# Design review: an antibody Fv against a bacterial DUF4279 domain-containing protein

The starting design was an antibody Fv that sat across the strands of its target, a bacterial DUF4279 domain-containing protein.

Target sequence: MRPVPATTTFLNLDLEIRSPHQLSGLVRALAPGAFALHEEPHFACLELSSWPTCVEPALMDFVGLIHALPEGARAAWDGCTQRRFDIGIQAGPEPASCVFKVPDVVVRQLASVGAELAFTVYAPEVTAR

Starting design: VH: QVQLQESGPGLVKPSETLSLTCTVSGFSVSGADLHWVRQAPGKGLEWLGVITRSGDTTYNTPFTSRLTISVDTSKNQFSLKLSSVTAADTAVYYCARYGKEQLDHWGQGTLVTVSS VL: EIVLTQSPDFQSVTPKEKVTITCRASQSVSMVLHWYQQKPDQSPKLLIKHASRLMSGIPSRFSGSGSGTDFTLTINSLEAEDAATYYCQQLKSYPWTFGQGTKLEIK

Computed backbone of the complex, before any changes:
Amino acid sequence: MRPVPATTTFLNLDLEIRSPHQLSGLVRALAPGAFALHEEPHFACLELSSWPTCVEPALMDFVGLIHALPEGARAAWDGCTQRRFDIGIQAGPEPASCVFKVPDVVVRQLASVGAELAFTVYAPEVTAR
Amino acid sequence: QVQLQESGPGLVKPSETLSLTCTVSGFSVSGADLHWVRQAPGKGLEWLGVITRSGDTTYNTPFTSRLTISVDTSKNQFSLKLSSVTAADTAVYYCARYGKEQLDHWGQGTLVTVSS
Amino acid sequence: EIVLTQSPDFQSVTPKEKVTITCRASQSVSMVLHWYQQKPDQSPKLLIKHASRLMSGIPSRFSGSGSGTDFTLTINSLEAEDAATYYCQQLKSYPWTFGQGTKLEIK
């Protein structure tokens, strides 16, 4: 029985935010375009409701939600002590290398909302054959 | 390949401290959020707590005074200590890793019986 | 704390029948609800994440639906191997909580 091939893939884009202030208003203001995967009074992790399959559109869509925030919610965003986008990647044994591109226009958009970028890469798993 | 395995004494006397170790392979304990979950015989699952990759802990409310979760990076292990145990703490104890938006890997579980 | 209440607690079912299990949350968990299957002497196995996303390798007879406070796990055309206990779990906020479980047995 031969193994099922697995390739390195983009899994998801998570937005992690922390604030000394309550985050519930900001989380609600990002709905319905984003929803909270995890929510505490001073920490939240959110994903886009659109379930994007590519890094660049995912980042641009999320930044778009932030630019569209009403003034009070945008102030709450600006007041966060952490604003982090985390790109989740499942590594596979193939291909030998894989490129996930964040073009300069996207990098500028991240900077415009004061967000940092992180990558979480999961080591390859061999599926049963 | 990610694996987690619980180990520790299967029998603990009342009022003593239950101490379990989870040995992990295929990832570093410092690279993931790590959880303990238990299940009393014939009962449902109960979340006990987490230690995050940054070292922060959160415990379920009934356990805040009795539970300690800690990491040993040099041995690639994390542990659970539950003090002042009673028969109500008899359960199968699972260690688990949080990844890909769920508890994506679980240990096999180890039964701990609290009995005189 | 967010309490999850499953229904029914127990059900004896005939193979090939449709089975419906519900999970009700005491407050909204949005879509952050998972379904697990647990067979005797085994650790829980994730079937569905985020209310409706079927995990890789899980048979298509399993499906999930719902959001907010009301969620449903459905098994279309039950197989003998589906005899197990099923749990819902919310991960929206700490403490993470599980439903009390639904045990399915084959008649």

Numbering is sequential along each chain. Heavy-chain CDR-H3 lay against target L11, N12, L37 and Y122 and reached E125 in a loop. The light-chain CDRs covered the target's stretch from F35 to E40, along with W51. All structures and binding changes here are computed predictions, not experimental observations.

## Trial 1: heavy-chain K100H/E101W/H105Y

Heavy-chain K100 touched target L11, Q90 and Y122 and formed a salt bridge with E125. Heavy-chain E101 and H105 hydrogen-bonded to target N12 and E125, respectively. The variant scored below the start. It had no reliable pose, but losing these polar interactions may have contributed.

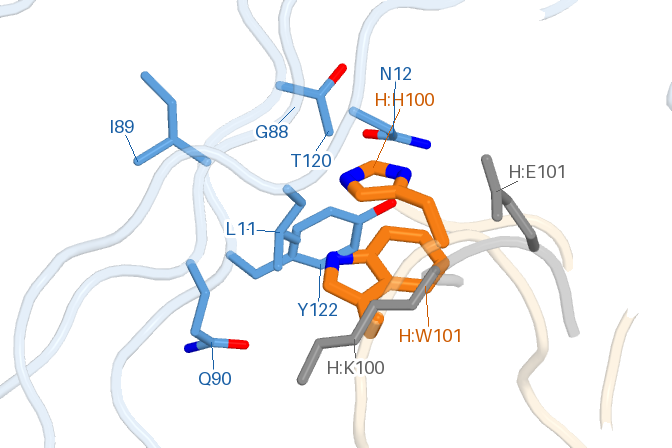
Heavy-chain K100H/E101W overlaid on the earlier pose, with old side chains gray, new ones orange and target residues, including L11, N12 and Y122, blue. Throughout, dashed lines are the polar contacts of just the one model drawn; the discussion ignores those that don't recur across predictions.

## Trial 2: heavy-chain K100P

Proline replaced the CDR-H3 lysine that rested on target L11 and Y122 and paired with E125. Predicted affinity fell, so the start remained the current lead. The variant could not be placed with confidence; proline may have distorted the loop while also removing the lysine's contacts.

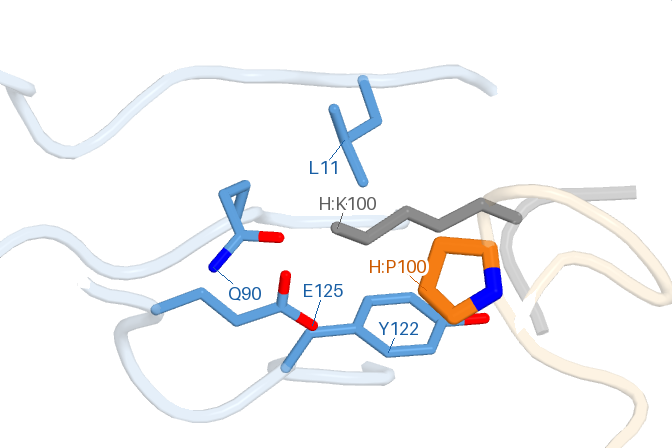
Heavy-chain K100P overlaid on the earlier pose beside target L11, Q90, Y122 and E125.

## Trial 3: light-chain S30E/M31V/V32I

All three CDR-L1 residues met target F35, the serine only lightly. The methionine also reached target W51, and the valine target L37. This combination underperformed the start in silico. With its pose uncertain, no contact explained the decline.

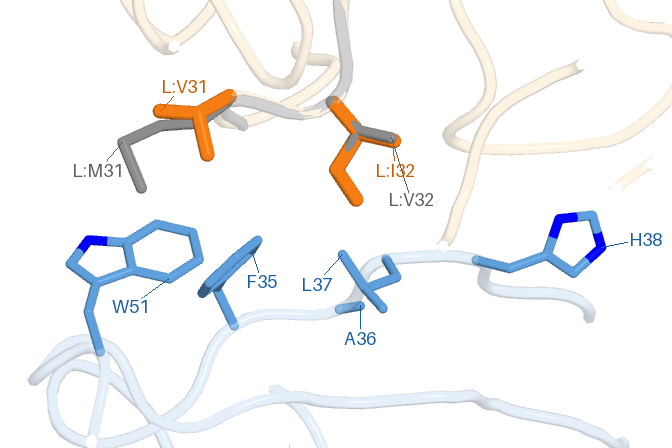
Light-chain M31V/V32I overlaid on the earlier pose near target F35, L37 and W51.

## Trial 4: heavy-chain G99F/K100V/E101H

Heavy-chain G99 grazed target Y122, and the neighboring lysine engaged target L11, Q90, Y122 and E125. Heavy-chain E101 touched target N12 and L37, with its negative charge close to target D14 and E47. Predicted affinity rose sharply, and the variant became the current lead.

In a shifted pose, phenylalanine lay against target Y122 and valine against target L11, while histidine hydrogen-bonded to target D14 and E47. Heavy-chain R97 gained a salt bridge to target E125, although light-chain L91 and Y94 lost contacts at target H38 and E40. Relieving charge repulsion and adding hydrophobic packing plausibly helped, but none of these mutations was tested alone.

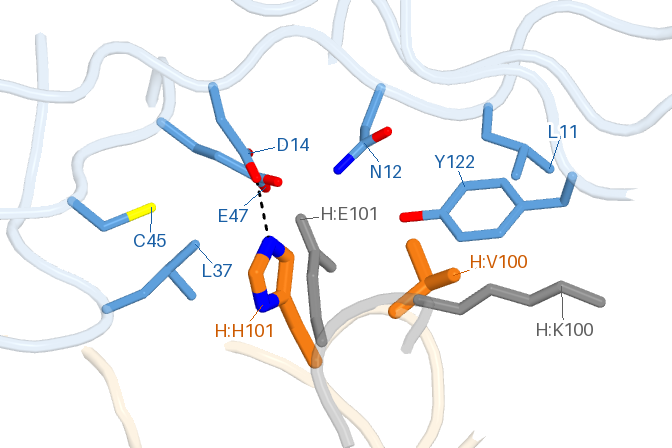
Heavy-chain K100V/E101H with target L11, D14, L37, E47 and Y122.

## Trial 5: heavy-chain R97P

The arginine at the base of CDR-H3 had been paired with target E125. With proline there, the design scored below the current lead. Proline made no lasting contact, the pose moved, and heavy-chain H101 lost its hydrogen bonds to target D14 and E47. The arginine probably helped hold the loop in register.

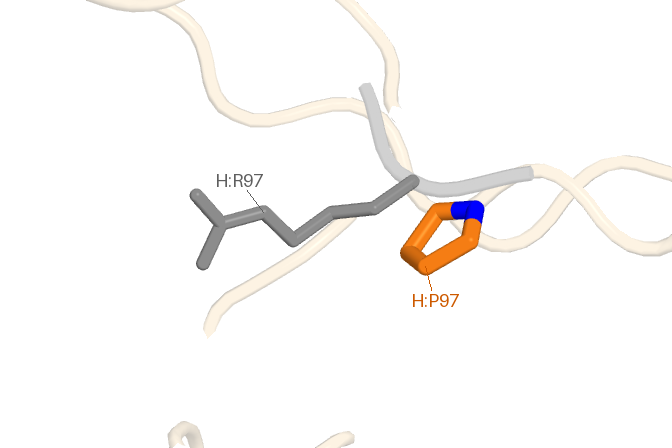
Heavy-chain R97P, with the old binder overlaid on the new pose and no target residue near enough to draw.

## Trial 6: heavy-chain D104E and light-chain V32R/M55L

Of the residues replaced, only light-chain V32 consistently touched the target, at F35 and L37. Predicted affinity fell steeply. The Fv took a different pose, in which the arginine kept target F35 but lost L37, heavy-chain E104 made a backbone hydrogen bond with target R2, and the leucine stayed off the interface. A long, charged side chain may have fitted the hydrophobic patch poorly.

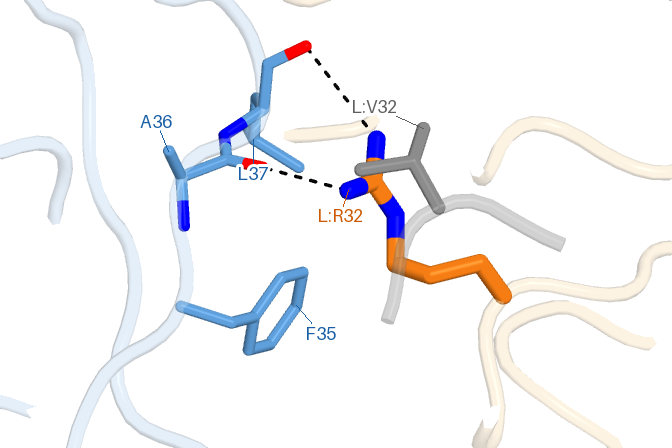
Light-chain V32R beside target F35, A36 and L37.

## Trial 7: heavy-chain H101S

This histidine hydrogen-bonded to target D14 and E47 and rested against L37. The serine variant scored far below the current lead and gave no dependable pose. Serine was probably too short to reach the acids and fill the space beside target L37.

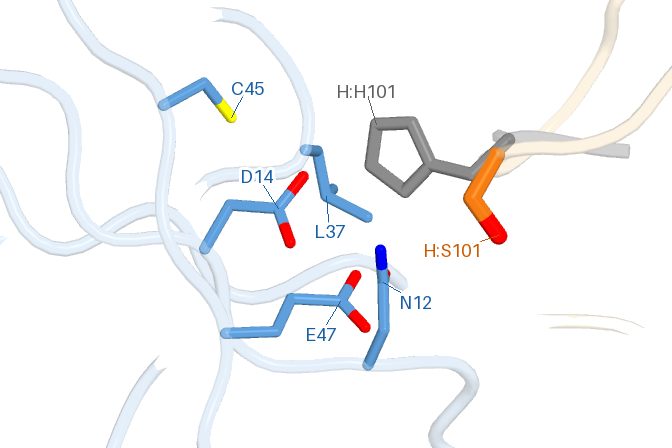
Heavy-chain H101S among target N12, D14, L37 and E47.

## Trial 8: heavy-chain R97N/F99I and light-chain S30F

Before mutation, the arginine paired with target E125, the phenylalanine lay on target Y122, and the serine brushed target F35. In silico, the variant underperformed badly. Its placement was unresolved, though giving up both a salt bridge and aromatic packing was a plausible cause.

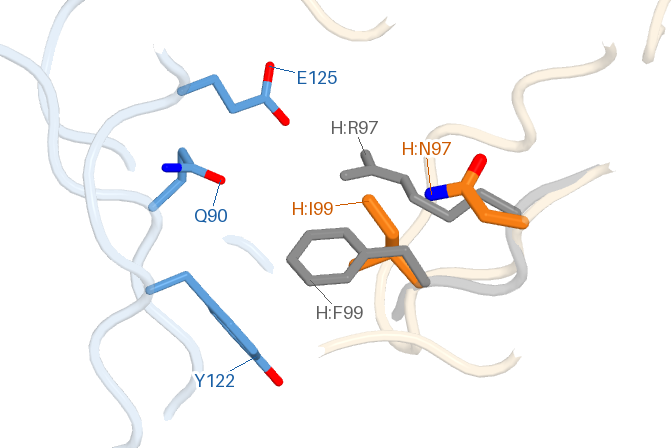
Heavy-chain R97N/F99I overlaid on the earlier pose near target Q90, Y122 and E125.

## Trial 9: heavy-chain R97Y and light-chain H50I/R53Y

Heavy-chain R97 supplied the salt bridge to target E125. In CDR-L2, light-chain H50 contacted target F35 and L37, and light-chain R53 lay along target W51. Predicted affinity fell a long way, and no trustworthy pose emerged. The result fitted a role for the salt bridge, although the light-chain mutations could also have been responsible.

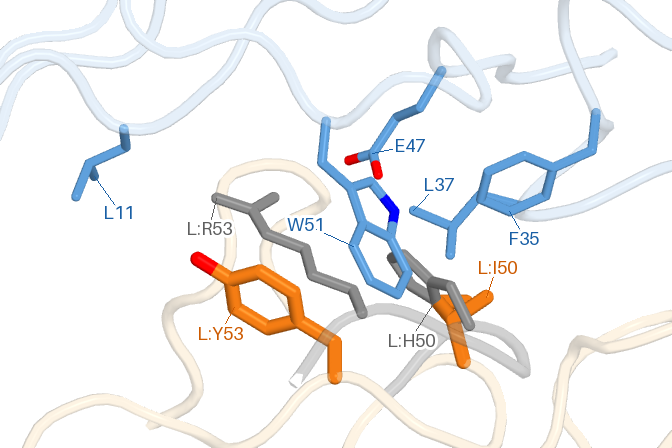
Light-chain H50I/R53Y with target F35, L37, E47 and W51.

## Trial 10: light-chain M31R/K92F/W96Y

In the current lead, light-chain M31 touched target F35, light-chain K92 only skimmed target A36 and E39, and light-chain W96 had no stable target contact. The variant outperformed by a wide margin in silico, and all three mutations were carried forward.

The phenylalanine settled against target A36 and L37, the arginine kept the contact with target F35, and the tyrosine stayed clear. Light-chain S30 gained a hydrogen bond to the backbone of target A36, while heavy-chain H101 lost its bond to target E47. An aromatic ring may have suited this nonpolar surface better than lysine, but this trial could not separate the mutations.

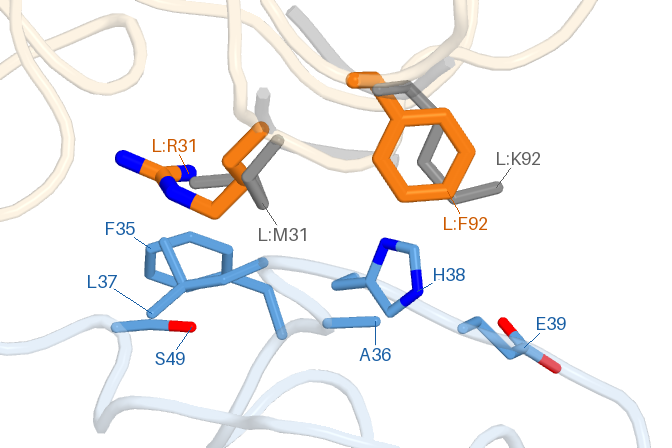
Light-chain M31R/K92F along target F35, A36, L37, H38 and E39.

## Trial 11: heavy-chain H101N and light-chain H50R/F92W

All three original residues touched target L37. Heavy-chain H101 also bonded to target D14, light-chain H50 met target F35, and light-chain F92 covered target A36. The design scored far below the current lead.

The arginine gained a salt bridge to target E47 and the tryptophan extended to target H38 and E39, but the asparagine hardly reached target D14 and L37. The added contacts apparently could not make up for the heavy-chain histidine, consistent with the serine result.

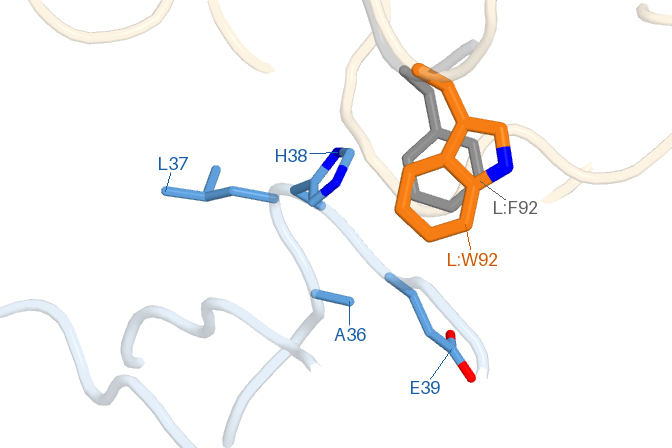
Light-chain F92W against target A36, L37, H38 and E39.

## Trial 12: heavy-chain F99M/D104W and light-chain R53I

Heavy-chain F99 lay on target Y122, heavy-chain D104 by now formed a salt bridge with target R2, and light-chain R53 met target W51. A large fall in predicted affinity followed. Methionine and isoleucine kept their predecessors' partners, but tryptophan found none, and a pose shift drew heavy-chain H101 off target D14 and L37. Losing the salt bridge may have unsettled the loop.

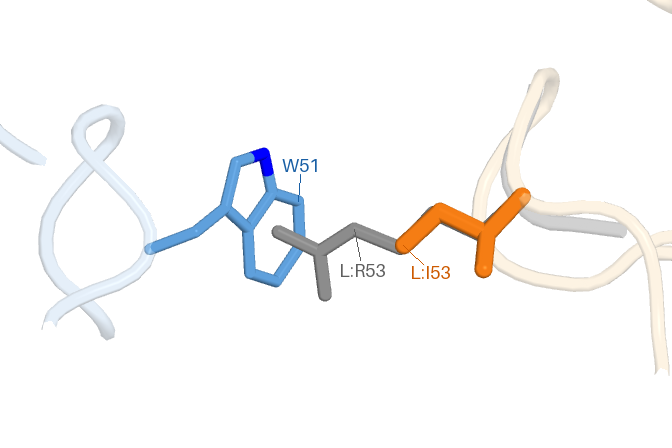
Light-chain R53I beside target W51, with the old binder overlaid on the new pose.

## Trial 13: heavy-chain F99W/D104E and light-chain F92V

The two heavy-chain residues had engaged target Y122 and R2, respectively, and the light-chain phenylalanine target A36 and L37. This variant heavily underperformed in silico.

The pose shifted, placing the tryptophan against target L37, H38 and C45. The glutamate made no persistent contact, the valine traded packing for backbone hydrogen bonds, and heavy-chain R97 parted from target E125. The altered side-chain sizes probably spoiled the fit, despite their similar chemistry.

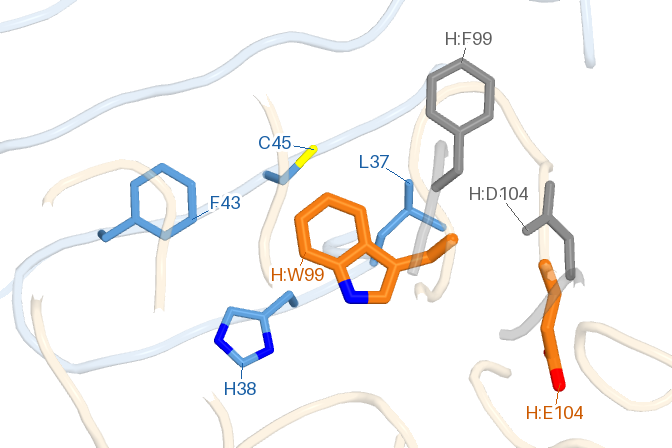
Heavy-chain F99W/D104E near target L37, H38, F43 and C45, with the old binder overlaid on the new pose.

## Trial 14: light-chain R31M

This mutation restored methionine where arginine had lain against target F35. Predicted affinity was essentially unchanged, and the current lead kept arginine. Methionine touched the same ring, suggesting that a long side chain sufficed with or without charge.

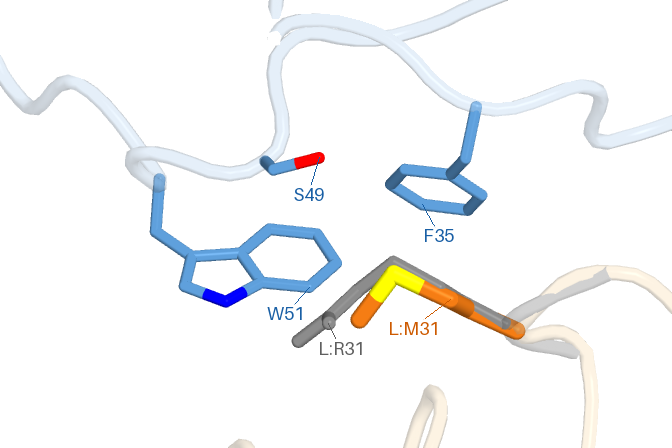
Light-chain R31M with target F35, S49 and W51.

## Trial 15: light-chain V32F/H50F/R53F

The valine and histidine shared target F35 and L37, while the arginine contacted target W51. With phenylalanine at all three positions, the design scored far below the current lead. No convincing pose was obtained; the rings may have crowded a patch that was already covered.

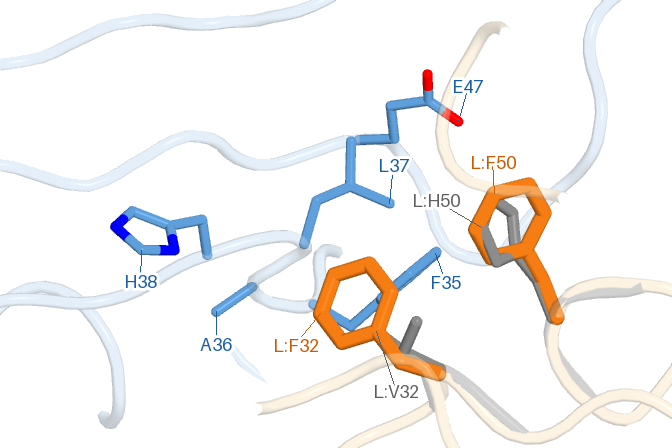
Light-chain V32F/H50F overlaid on the earlier pose near target F35, L37 and E47.

## Trial 16: heavy-chain G26D

This CDR-H1 glycine shared a backbone hydrogen bond with target V126. The variant scored about level with the current lead and was not retained. Aspartate only brushed target E125, V126 and T127, and heavy-chain Q1 also lost its bond to target V126. Heavy-chain H101 regained target E47, perhaps offsetting those losses.

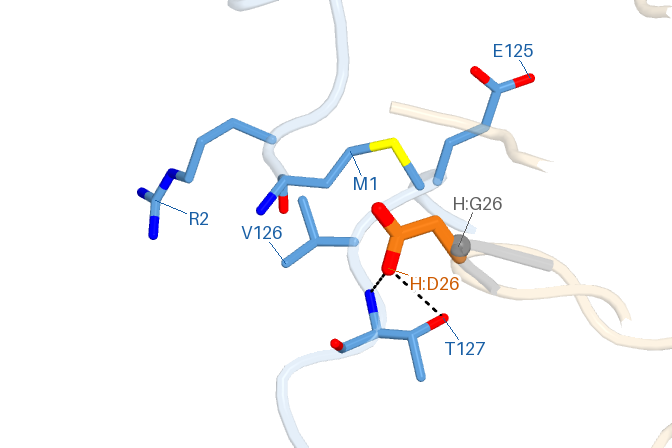
Heavy-chain G26D near target R2, E125, V126 and T127.

## Trial 17: light-chain Y96W

The starting tryptophan replaced a CDR-L3 tyrosine that had no sustained target contact. Predicted affinity rose, making this the current lead. Tryptophan also stayed off the target, but heavy-chain V100 gained packing against target L11, and heavy-chain H101 gained hydrogen bonds to target N12 and E47. The larger ring probably acted indirectly, by supporting CDR-H3.

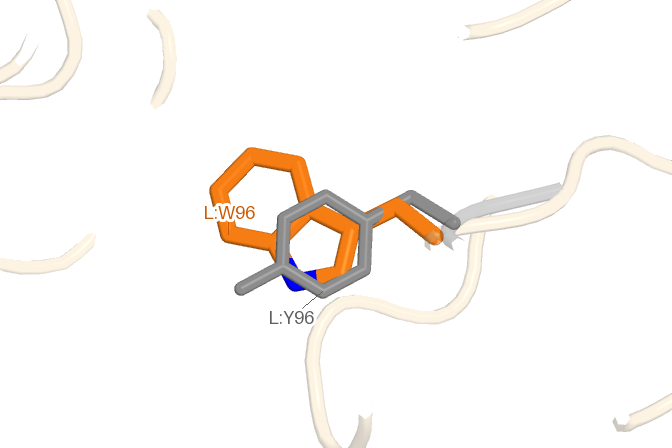
Light-chain Y96W, with no target residue close enough to be shown.

## Heavy-chain G99F/K100V/E101H with light-chain M31R/K92F

The best design overall was that of trial 17: VH: QVQLQESGPGLVKPSETLSLTCTVSGFSVSGADLHWVRQAPGKGLEWLGVITRSGDTTYNTPFTSRLTISVDTSKNQFSLKLSSVTAADTAVYYCARYFVHQLDHWGQGTLVTVSS VL: EIVLTQSPDFQSVTPKEKVTITCRASQSVSRVLHWYQQKPDQSPKLLIKHASRLMSGIPSRFSGSGSGTDFTLTINSLEAEDAATYYCQQLFSYPWTFGQGTKLEIK

It scored far above the start, with a confidently predicted interface. Undoing light-chain M31R made little difference and undoing W96Y helped, which pointed by elimination to K92F in trial 10, though it was never tested alone.

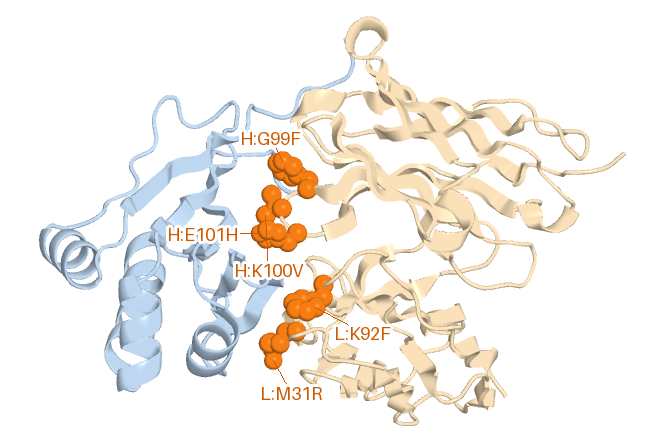
The whole final complex, with the target pale blue, the binder pale orange and side chains that differ from the start as orange spheres.

At the center of the interface, the predictions favored histidine at heavy-chain 101, where it could hydrogen-bond to target N12, D14 and E47 while resting on L37. Beside it, they favored hydrophobic heavy-chain F99 and V100 over target Y122 and L11, with positively charged heavy-chain R97 facing target E125.

Over the target's F35 to E39 strand, the preferred light-chain residues were an aromatic F92, a compact V32, H50, and either arginine or methionine at 31. Light-chain R53 covered target W51, and tryptophan outperformed tyrosine at light-chain 96 in silico despite lacking direct contact.

The clearest things to avoid were proline at heavy-chain 97 or 100 and serine at heavy-chain 101. Combined mutations argued more tentatively against an acid at heavy-chain 101, replacing heavy-chain D104, or adding bulk or charge at light-chain 32 and 50. Overall, the predictions favored keeping CDR-H3 seated against the target's acidic pair over gaining contacts elsewhere at its expense.